# Fitting a nanobody to the strands of a SmpA/OmlA domain

A protein surface built from β-strands and short loops poses a mixed chemical problem. Its aromatic and aliphatic side chains favor nonpolar cover, while its charges and exposed backbone need polar partners or water. The surface considered here belongs to a SmpA/OmlA domain-containing lipoprotein from Gammaproteobacteria, and the binder was a nanobody of 115 residues. All structures and binding outcomes described here were computed, not measured.

Target sequence: MRLEQRITDLENRVTALERLLEETNAKDRWKDPILWRRIKREMSSDDIQKLLGKPARIEQQIFTSWYYHPSSKLHSYVWFDEGKVLGWEVPD

Starting nanobody: QVQLVESGGALVQPGGSLRLSCAASGFTVSIAHSRWYRQAPGKEREWVAGMNKDRTRISYEDSVKGRFTISRDDARNTVYLQMNSLKPEDTAVYYCNVIDTRSYWGQGTQVTVSS

Co-folded model of the target and the binder:
Amino acid sequence: MRLEQRITDLENRVTALERLLEETNAKDRWKDPILWRRIKREMSSDDIQKLLGKPARIEQQIFTSWYYHPSSKLHSYVWFDEGKVLGWEVPD
Amino acid sequence: QVQLVESGGALVQPGGSLRLSCAASGFTVSIAHSRWYRQAPGKEREWVAGMNKDRTRISYEDSVKGRFTISRDDARNTVYLQMNSLKPEDTAVYYCNVIDTRSYWGQGTQVTVSS
Repeated sequence: MRLEQRITDLENRVTALERLLEETNAKDRWKDPILWRRIKREMSSDDIQKLLGKPARIEQQIFTSWYYHPSSKLHSYVWFDEGKVLGWEVPD
Repeated sequence: QVQLVESGGALVQPGGSLRLSCAASGFTVSIAHSRWYRQAPGKEREWVAGMNKDRTRISYEDSVKGRFTISRDDARNTVYLQMNSLKPEDTAVYYCNVIDTRSYWGQGTQVTVSS
């Protein structure tokens, strides 16, 4: 009884730590220029988020642009037309 | 070689008007989305206006809505920004952007609105 509860608690903590690790690693993926070579047109925004992580800024005016650099809009961004990747500019 | 050259920036008094031009060479503007950005000293480059390639979606930043108009002349391969009722807070370097599978920027043109 007590042992089964401890196993469940440990499994929950492992799952939570795995999620935190995944989120932490995702924050730095966009800095790896090799990952940007895996981008293809027609990828979804979910595909880009799994590949590069969350963007720092999103513009949703005429179409959606995801900017990864904290202050530059000249590189490190992906843009979508109708929810699908249209193009991207790699990091410096 | 793709090149965008902005022109038409000037010093004007509040209430004045300017028309900015963004002439493209090596690239056809009618196949791309067009955007204008501006950057004031010490600030980030900020979106001002945008138009999709077939002109069915046109949008403006709130502070310029009703005063600025983006347009395109396909015969001259040129994007325009008509700016009316200019205010001191419109002072910035204005940048043209054309974007399809690639993104191209001009070098910018200075607009200064001063009394």

Residues are numbered sequentially along each chain, without an antibody numbering scheme, and every swap was made in the nanobody. In the starting model, its CDR3 lay against target R41, Y77, W79 and E89, CDR1 covered target F63, and CDR2 met target I62. Each round was built on, and compared with, the best design so far, called the current lead.

## Round 1: I31F and T101Y

Together, I31F and T101Y were predicted to be severely damaging. I31, in CDR1, had made no steady contact, whereas T101, in CDR3, had packed and hydrogen-bonded against target R41. With both enlarged to aromatics, no reliable pose emerged, so neither could be singled out. The starting design remained the current lead.

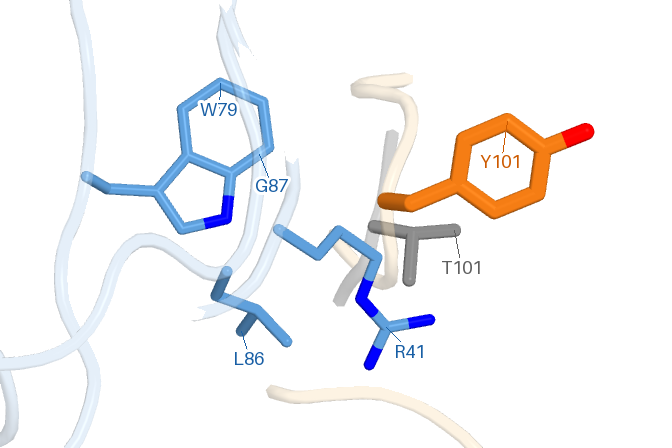
T101Y beside target R41, W79, L86 and G87, with the old side chain gray, the new one orange and target residues blue. Here and below, any dashes link polar atoms that lie close in one sampled model; the text follows the consensus of the predictions, so the two can differ.

## Round 2: H33M and R57Y

The H33M and R57Y variant scored far below the current lead and was dropped. H33, in CDR1, had rested on target F63, and R57, in CDR2, on target I62. The variant could not be placed confidently, although both replacements can make nonpolar contacts, suggesting that hydrophobicity alone was insufficient.

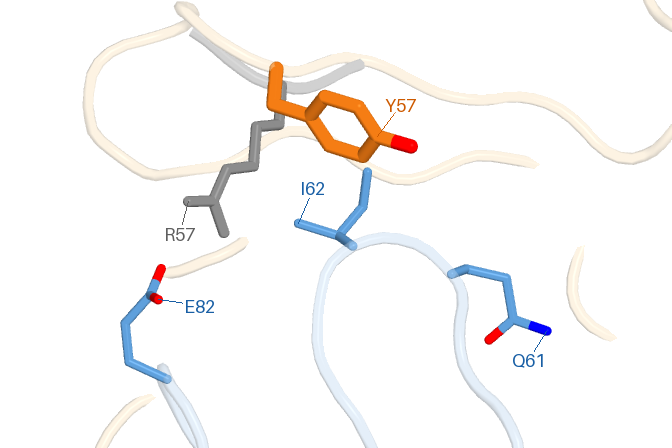
R57Y, laid onto the earlier pose, near target Q61, I62 and E82.

## Round 3: S59A and D100G

S59A and D100G were predicted to be advantageous and were carried forward. CDR2 position 59 only grazed target I62 before and after, and CDR3 position 100 kept its backbone hydrogen bond to target W79. These contacts did not explain the gain, though glycine may have relieved the loop of an awkward charge or a conformational constraint.

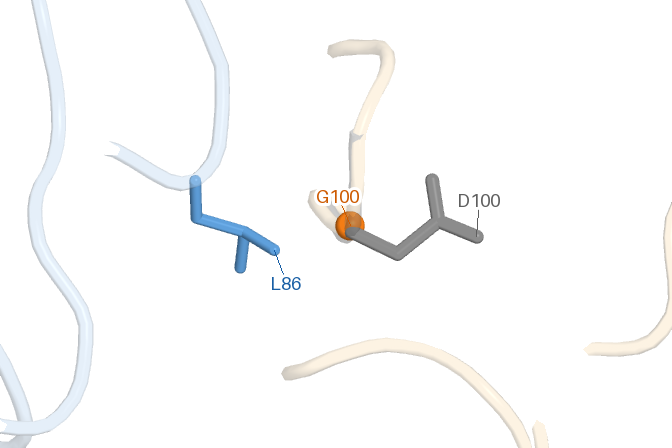
D100G beside target L86.

## Round 4: R57M and I99Y

Combining R57M with I99Y was predicted to diminish binding sharply, and both were discarded. R57 had lain against target I62, and I99, in CDR3, against target F63 and W79. No dependable pose remained. Tyrosine may have suited those rings less well than a compact aliphatic group, but the missing arginine could equally have been responsible.

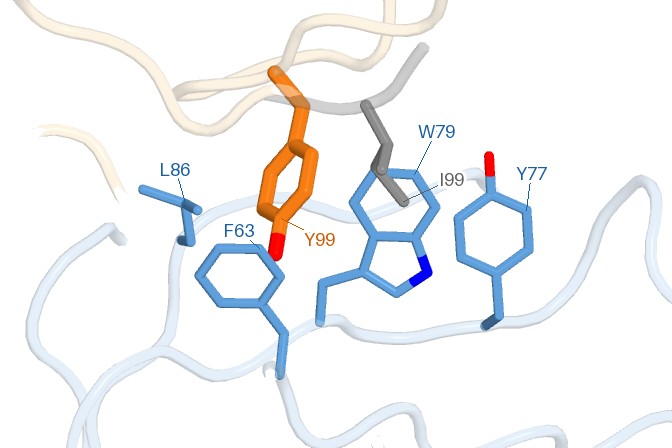
I99Y among target F63, Y77, W79 and L86.

## Round 5: R57L and I58Q

The CDR2 swaps R57L and I58Q scored far below the current lead, which stood. Leucine only brushed target I62, where arginine had packed, and position 58 stayed marginal. Framework Y37 also lost its hydrogen bond to target Y67. Arginine's long aliphatic stem may have reached a surface that leucine could not.

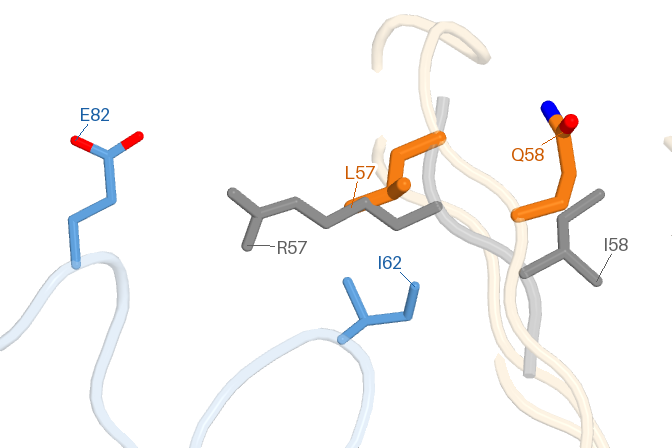
R57L and I58Q near target I62 and E82.

## Round 6: I58G and T101G

I58G with T101G was predicted to be highly damaging and was not kept. I58 had scarcely reached target I62, while T101 had packed against target R41. The model gave no trustworthy pose, perhaps because the glycines both removed packing and loosened the backbone.

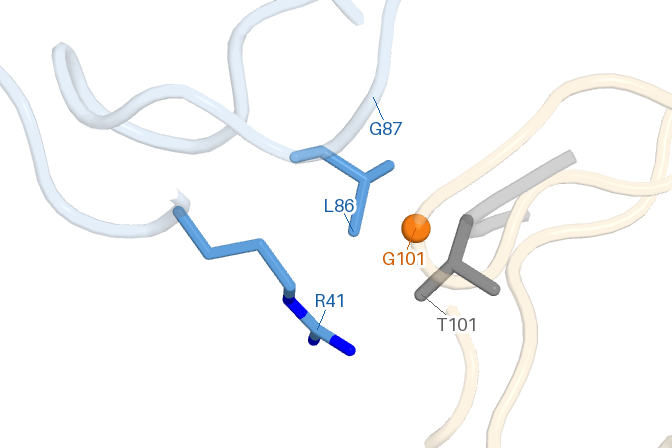
T101G near target R41, L86 and G87.

## Round 7: G50P and G100E

G50P and G100E were predicted to diminish binding greatly, leaving the current lead unchanged. G50, in CDR2, had grazed target I62, and G100 had hydrogen-bonded through its backbone to target W79. Placement became uncertain. Proline restricts the backbone and glutamate adds bulk and charge, so either might have disturbed the fit.

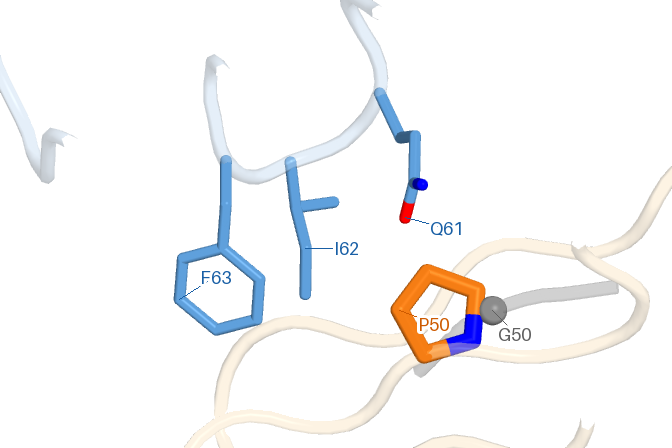
G50P near target Q61, I62 and F63.

## Round 8: H33S and I99N

A variant carrying H33S and I99N scored far below the current lead and was set aside. Both original residues had packed on target F63, and I99 also on target W79. No convincing pose was found, plausibly because small polar side chains covered these aromatics poorly.

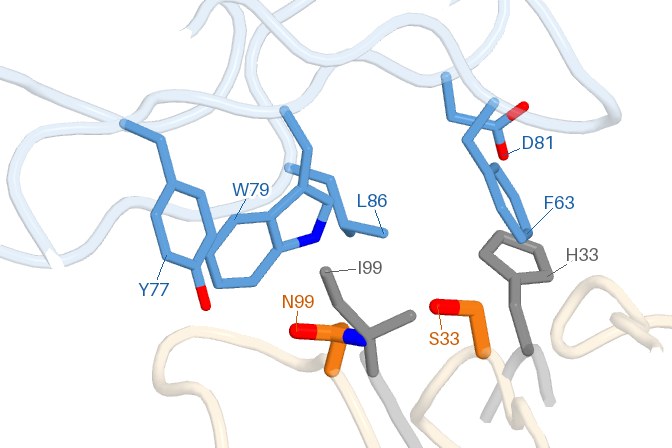
I99N and H33S near target F63, Y77, W79, D81 and L86.

## Round 9: I99L and T101Y

I99L and T101Y were predicted to boost binding, and both entered the current lead. L99 still packed on target F63 and W79 and added a backbone hydrogen bond to the latter. Y101 kept the packing on target R41, reached target L86 and formed a backbone-to-backbone hydrogen bond with target W88.

The pose shifted. Nanobody H33 gained a hydrogen bond to the backbone of target F80 and packing on target L86, while framework W47 met target I62. In exchange, nanobody R35 lost its salt bridge to target E59 and its hydrogen bond to target S65, and nanobody Y37 released target E59. Backbone pairing and packing apparently outweighed these losses. Since T101Y had also featured in round 1, its effect seemed to depend on the accompanying residues.

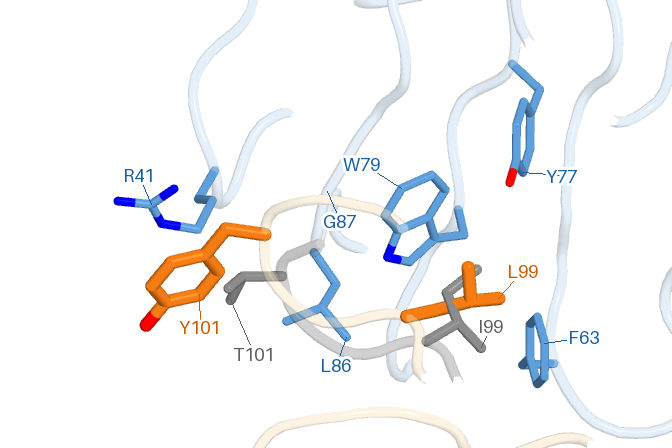
T101Y and I99L among target R41, F63, Y77, W79, L86 and G87.

## Round 10: G50P and S103N

G50P paired with S103N was predicted to be very damaging and was rejected. Proline packed on target Q61, I62 and F63, where glycine had hardly touched. In CDR3, N103 retained serine's contacts with target Y77 and W79 but lost the packing and backbone hydrogen bond to target E89. The pose moved, separating nanobody H33 from target F80 and nanobody K53 from target D81. New hydrogen bonds from nanobody Y37 to target E59 and Q61 apparently did not compensate.

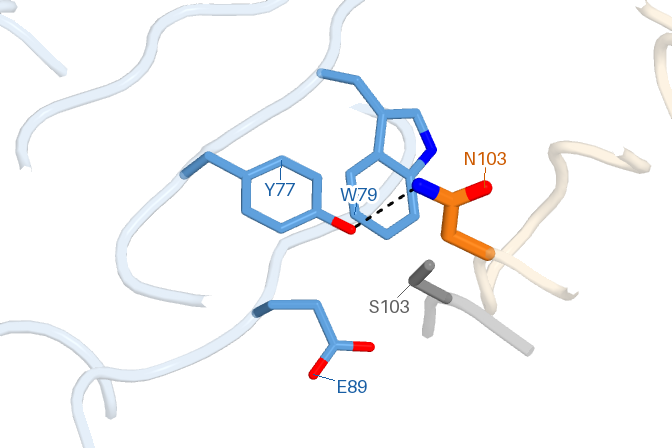
S103N beside target Y77, W79 and E89.

## Round 11: K53S and Y101T

K53S and Y101T scored far below the current lead, so neither was retained. Serine in CDR2 gave up lysine's packing and salt bridge with target D81. Threonine still met target R41 but lost target L86 and the backbone pairing with target W88. The bond from nanobody H33 to target F80 also vanished. Nanobody R35 and Y37 regained target E59, again suggesting that this glutamate was a poor substitute.

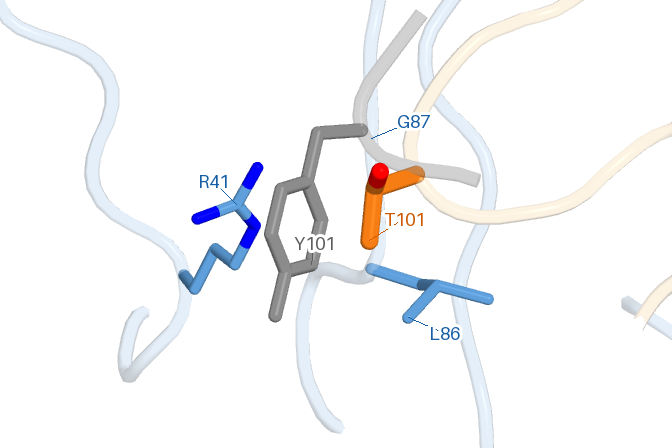
Y101T near target R41, L86 and G87.

## Round 12: H33T and Y101G

H33T with Y101G was predicted to diminish binding severely and went no further. H33 had engaged target F63, L86 and the F80 backbone, and Y101 target R41, L86 and the W88 backbone. No reliable pose survived, consistent with the loss of rings that had covered target L86.

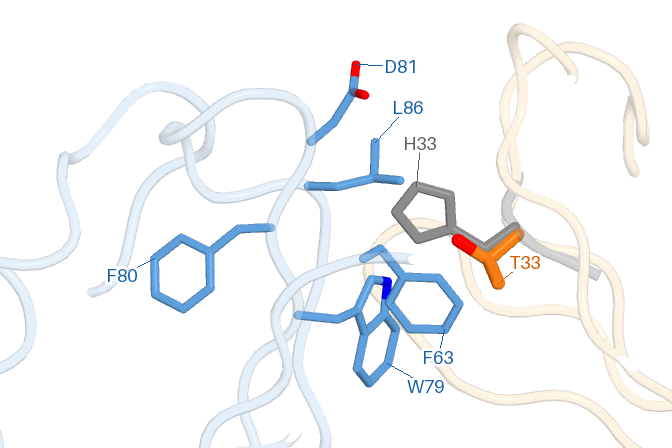
H33T, laid onto the earlier pose, near target F63, W79, F80, D81 and L86.

## Round 13: R35S and G100D

The swaps R35S and G100D were predicted to be strongly damaging and were discarded. R35, in CDR1, had packed on target F63 and hydrogen-bonded to target Y67, while G100 had bonded to target W79. The pose became uncertain. Serine lacks arginine's reach, and the restored aspartate may have suited the rearranged CDR3 poorly.

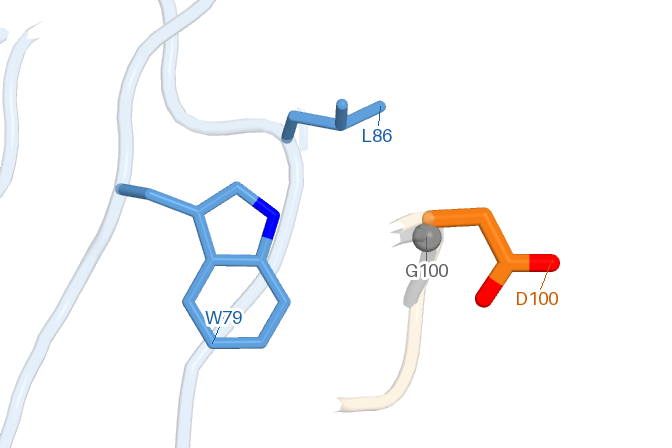
G100D beside target W79 and L86.

## Round 14: I31F and D54A

I31F and D54A scored above the current lead and were adopted. Position 31 only skimmed target L86 before and after. D54, in CDR2, had sat near the like charges of target D81 and E82, whereas alanine was neutral and merely grazed E82. Relief of repulsion was the likeliest explanation, although the swaps were not separated. The gain came despite nanobody Y101 losing its packing on target L86.

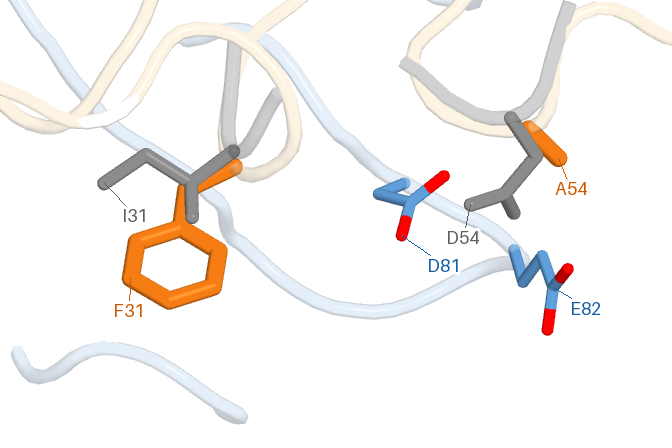
D54A and I31F, shown with target D81 and E82.

## Round 15: G50R and R102L

G50R and R102L were predicted to diminish binding heavily, and the current lead was kept. G50 had sat just within reach of target I62, and R102, in CDR3, had packed on target E89. No confident placement resulted. Arginine may have crowded position 50, while leucine removed a positive charge beside the target's glutamate.

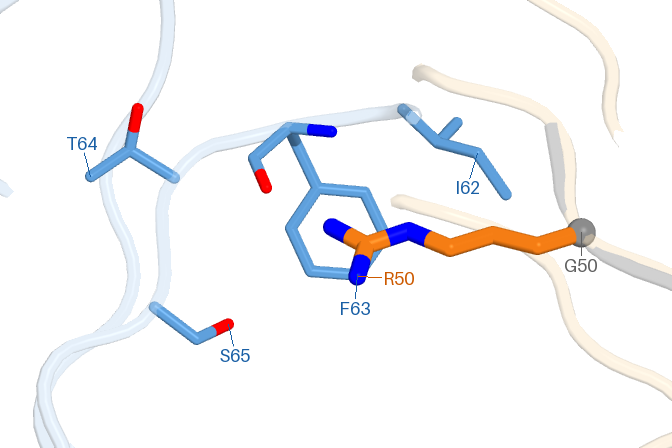
G50R, laid onto the earlier pose, near target I62, F63, T64 and S65.

## Round 16: L99F and S103G

L99F with S103G scored far below the current lead and was not adopted. Phenylalanine still packed on target F63 and W79 but lost leucine's backbone hydrogen bond to W79. Glycine gave up serine's bonds to target Y77 and E89 and hardly touched target W79. The pose shifted, and nanobody H33 left target F80 and D81. Renewed hydrogen bonds from nanobody R35 and Y37 apparently could not offset the weakened CDR3 attachment.

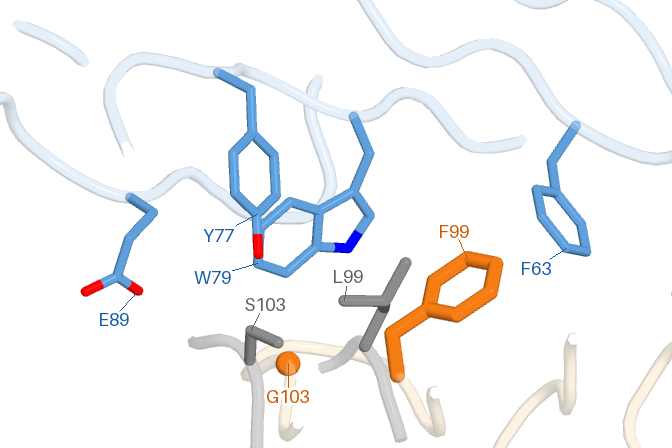
L99F and S103G among target F63, Y77, W79 and E89.

## What the predictions favor at this site

The best design came from round 14 and carried I31F, D54A, S59A, I99L, D100G and T101Y. It scored far above the start, with a confidently modelled interface.

Final nanobody: QVQLVESGGALVQPGGSLRLSCAASGFTVSFAHSRWYRQAPGKEREWVAGMNKARTRIAYEDSVKGRFTISRDDARNTVYLQMNSLKPEDTAVYYCNVLGYRSYWGQGTQVTVSS

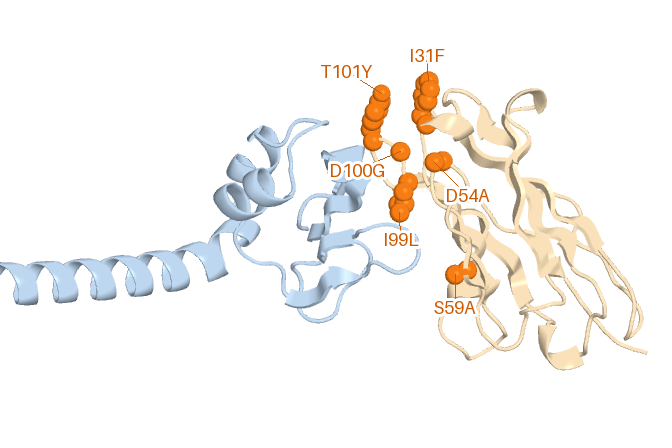
The final complex, with the target pale blue, the nanobody pale orange and side chains that differ from the start as orange spheres.

Because swaps came in pairs, individual preferences remain inferences. The predictions favor a CDR3 whose backbone bonds to target W79, W88 and E89. That arrangement used leucine at 99 against target F63 and W79, glycine at 100, tyrosine at 101 against target R41, arginine at 102 beside target E89, and a small hydroxyl side chain at 103 for target Y77.

Elsewhere on the nanobody, they favor H33, whose ring both packs and bonds to the target F80 backbone, and the long R35 over target F63. Nanobody W47, N52, R57 and A59 cover target I62, while a positive K53 and a neutral residue at 54 suit the acidic target D81 and E82. The predictions argue against proline or arginine at 50, aromatic or polar residues at 99, acids at 54 or 100, and replacing H33 or R57. They also disfavor regaining contacts with target E59 at the expense of the backbone hydrogen bonds.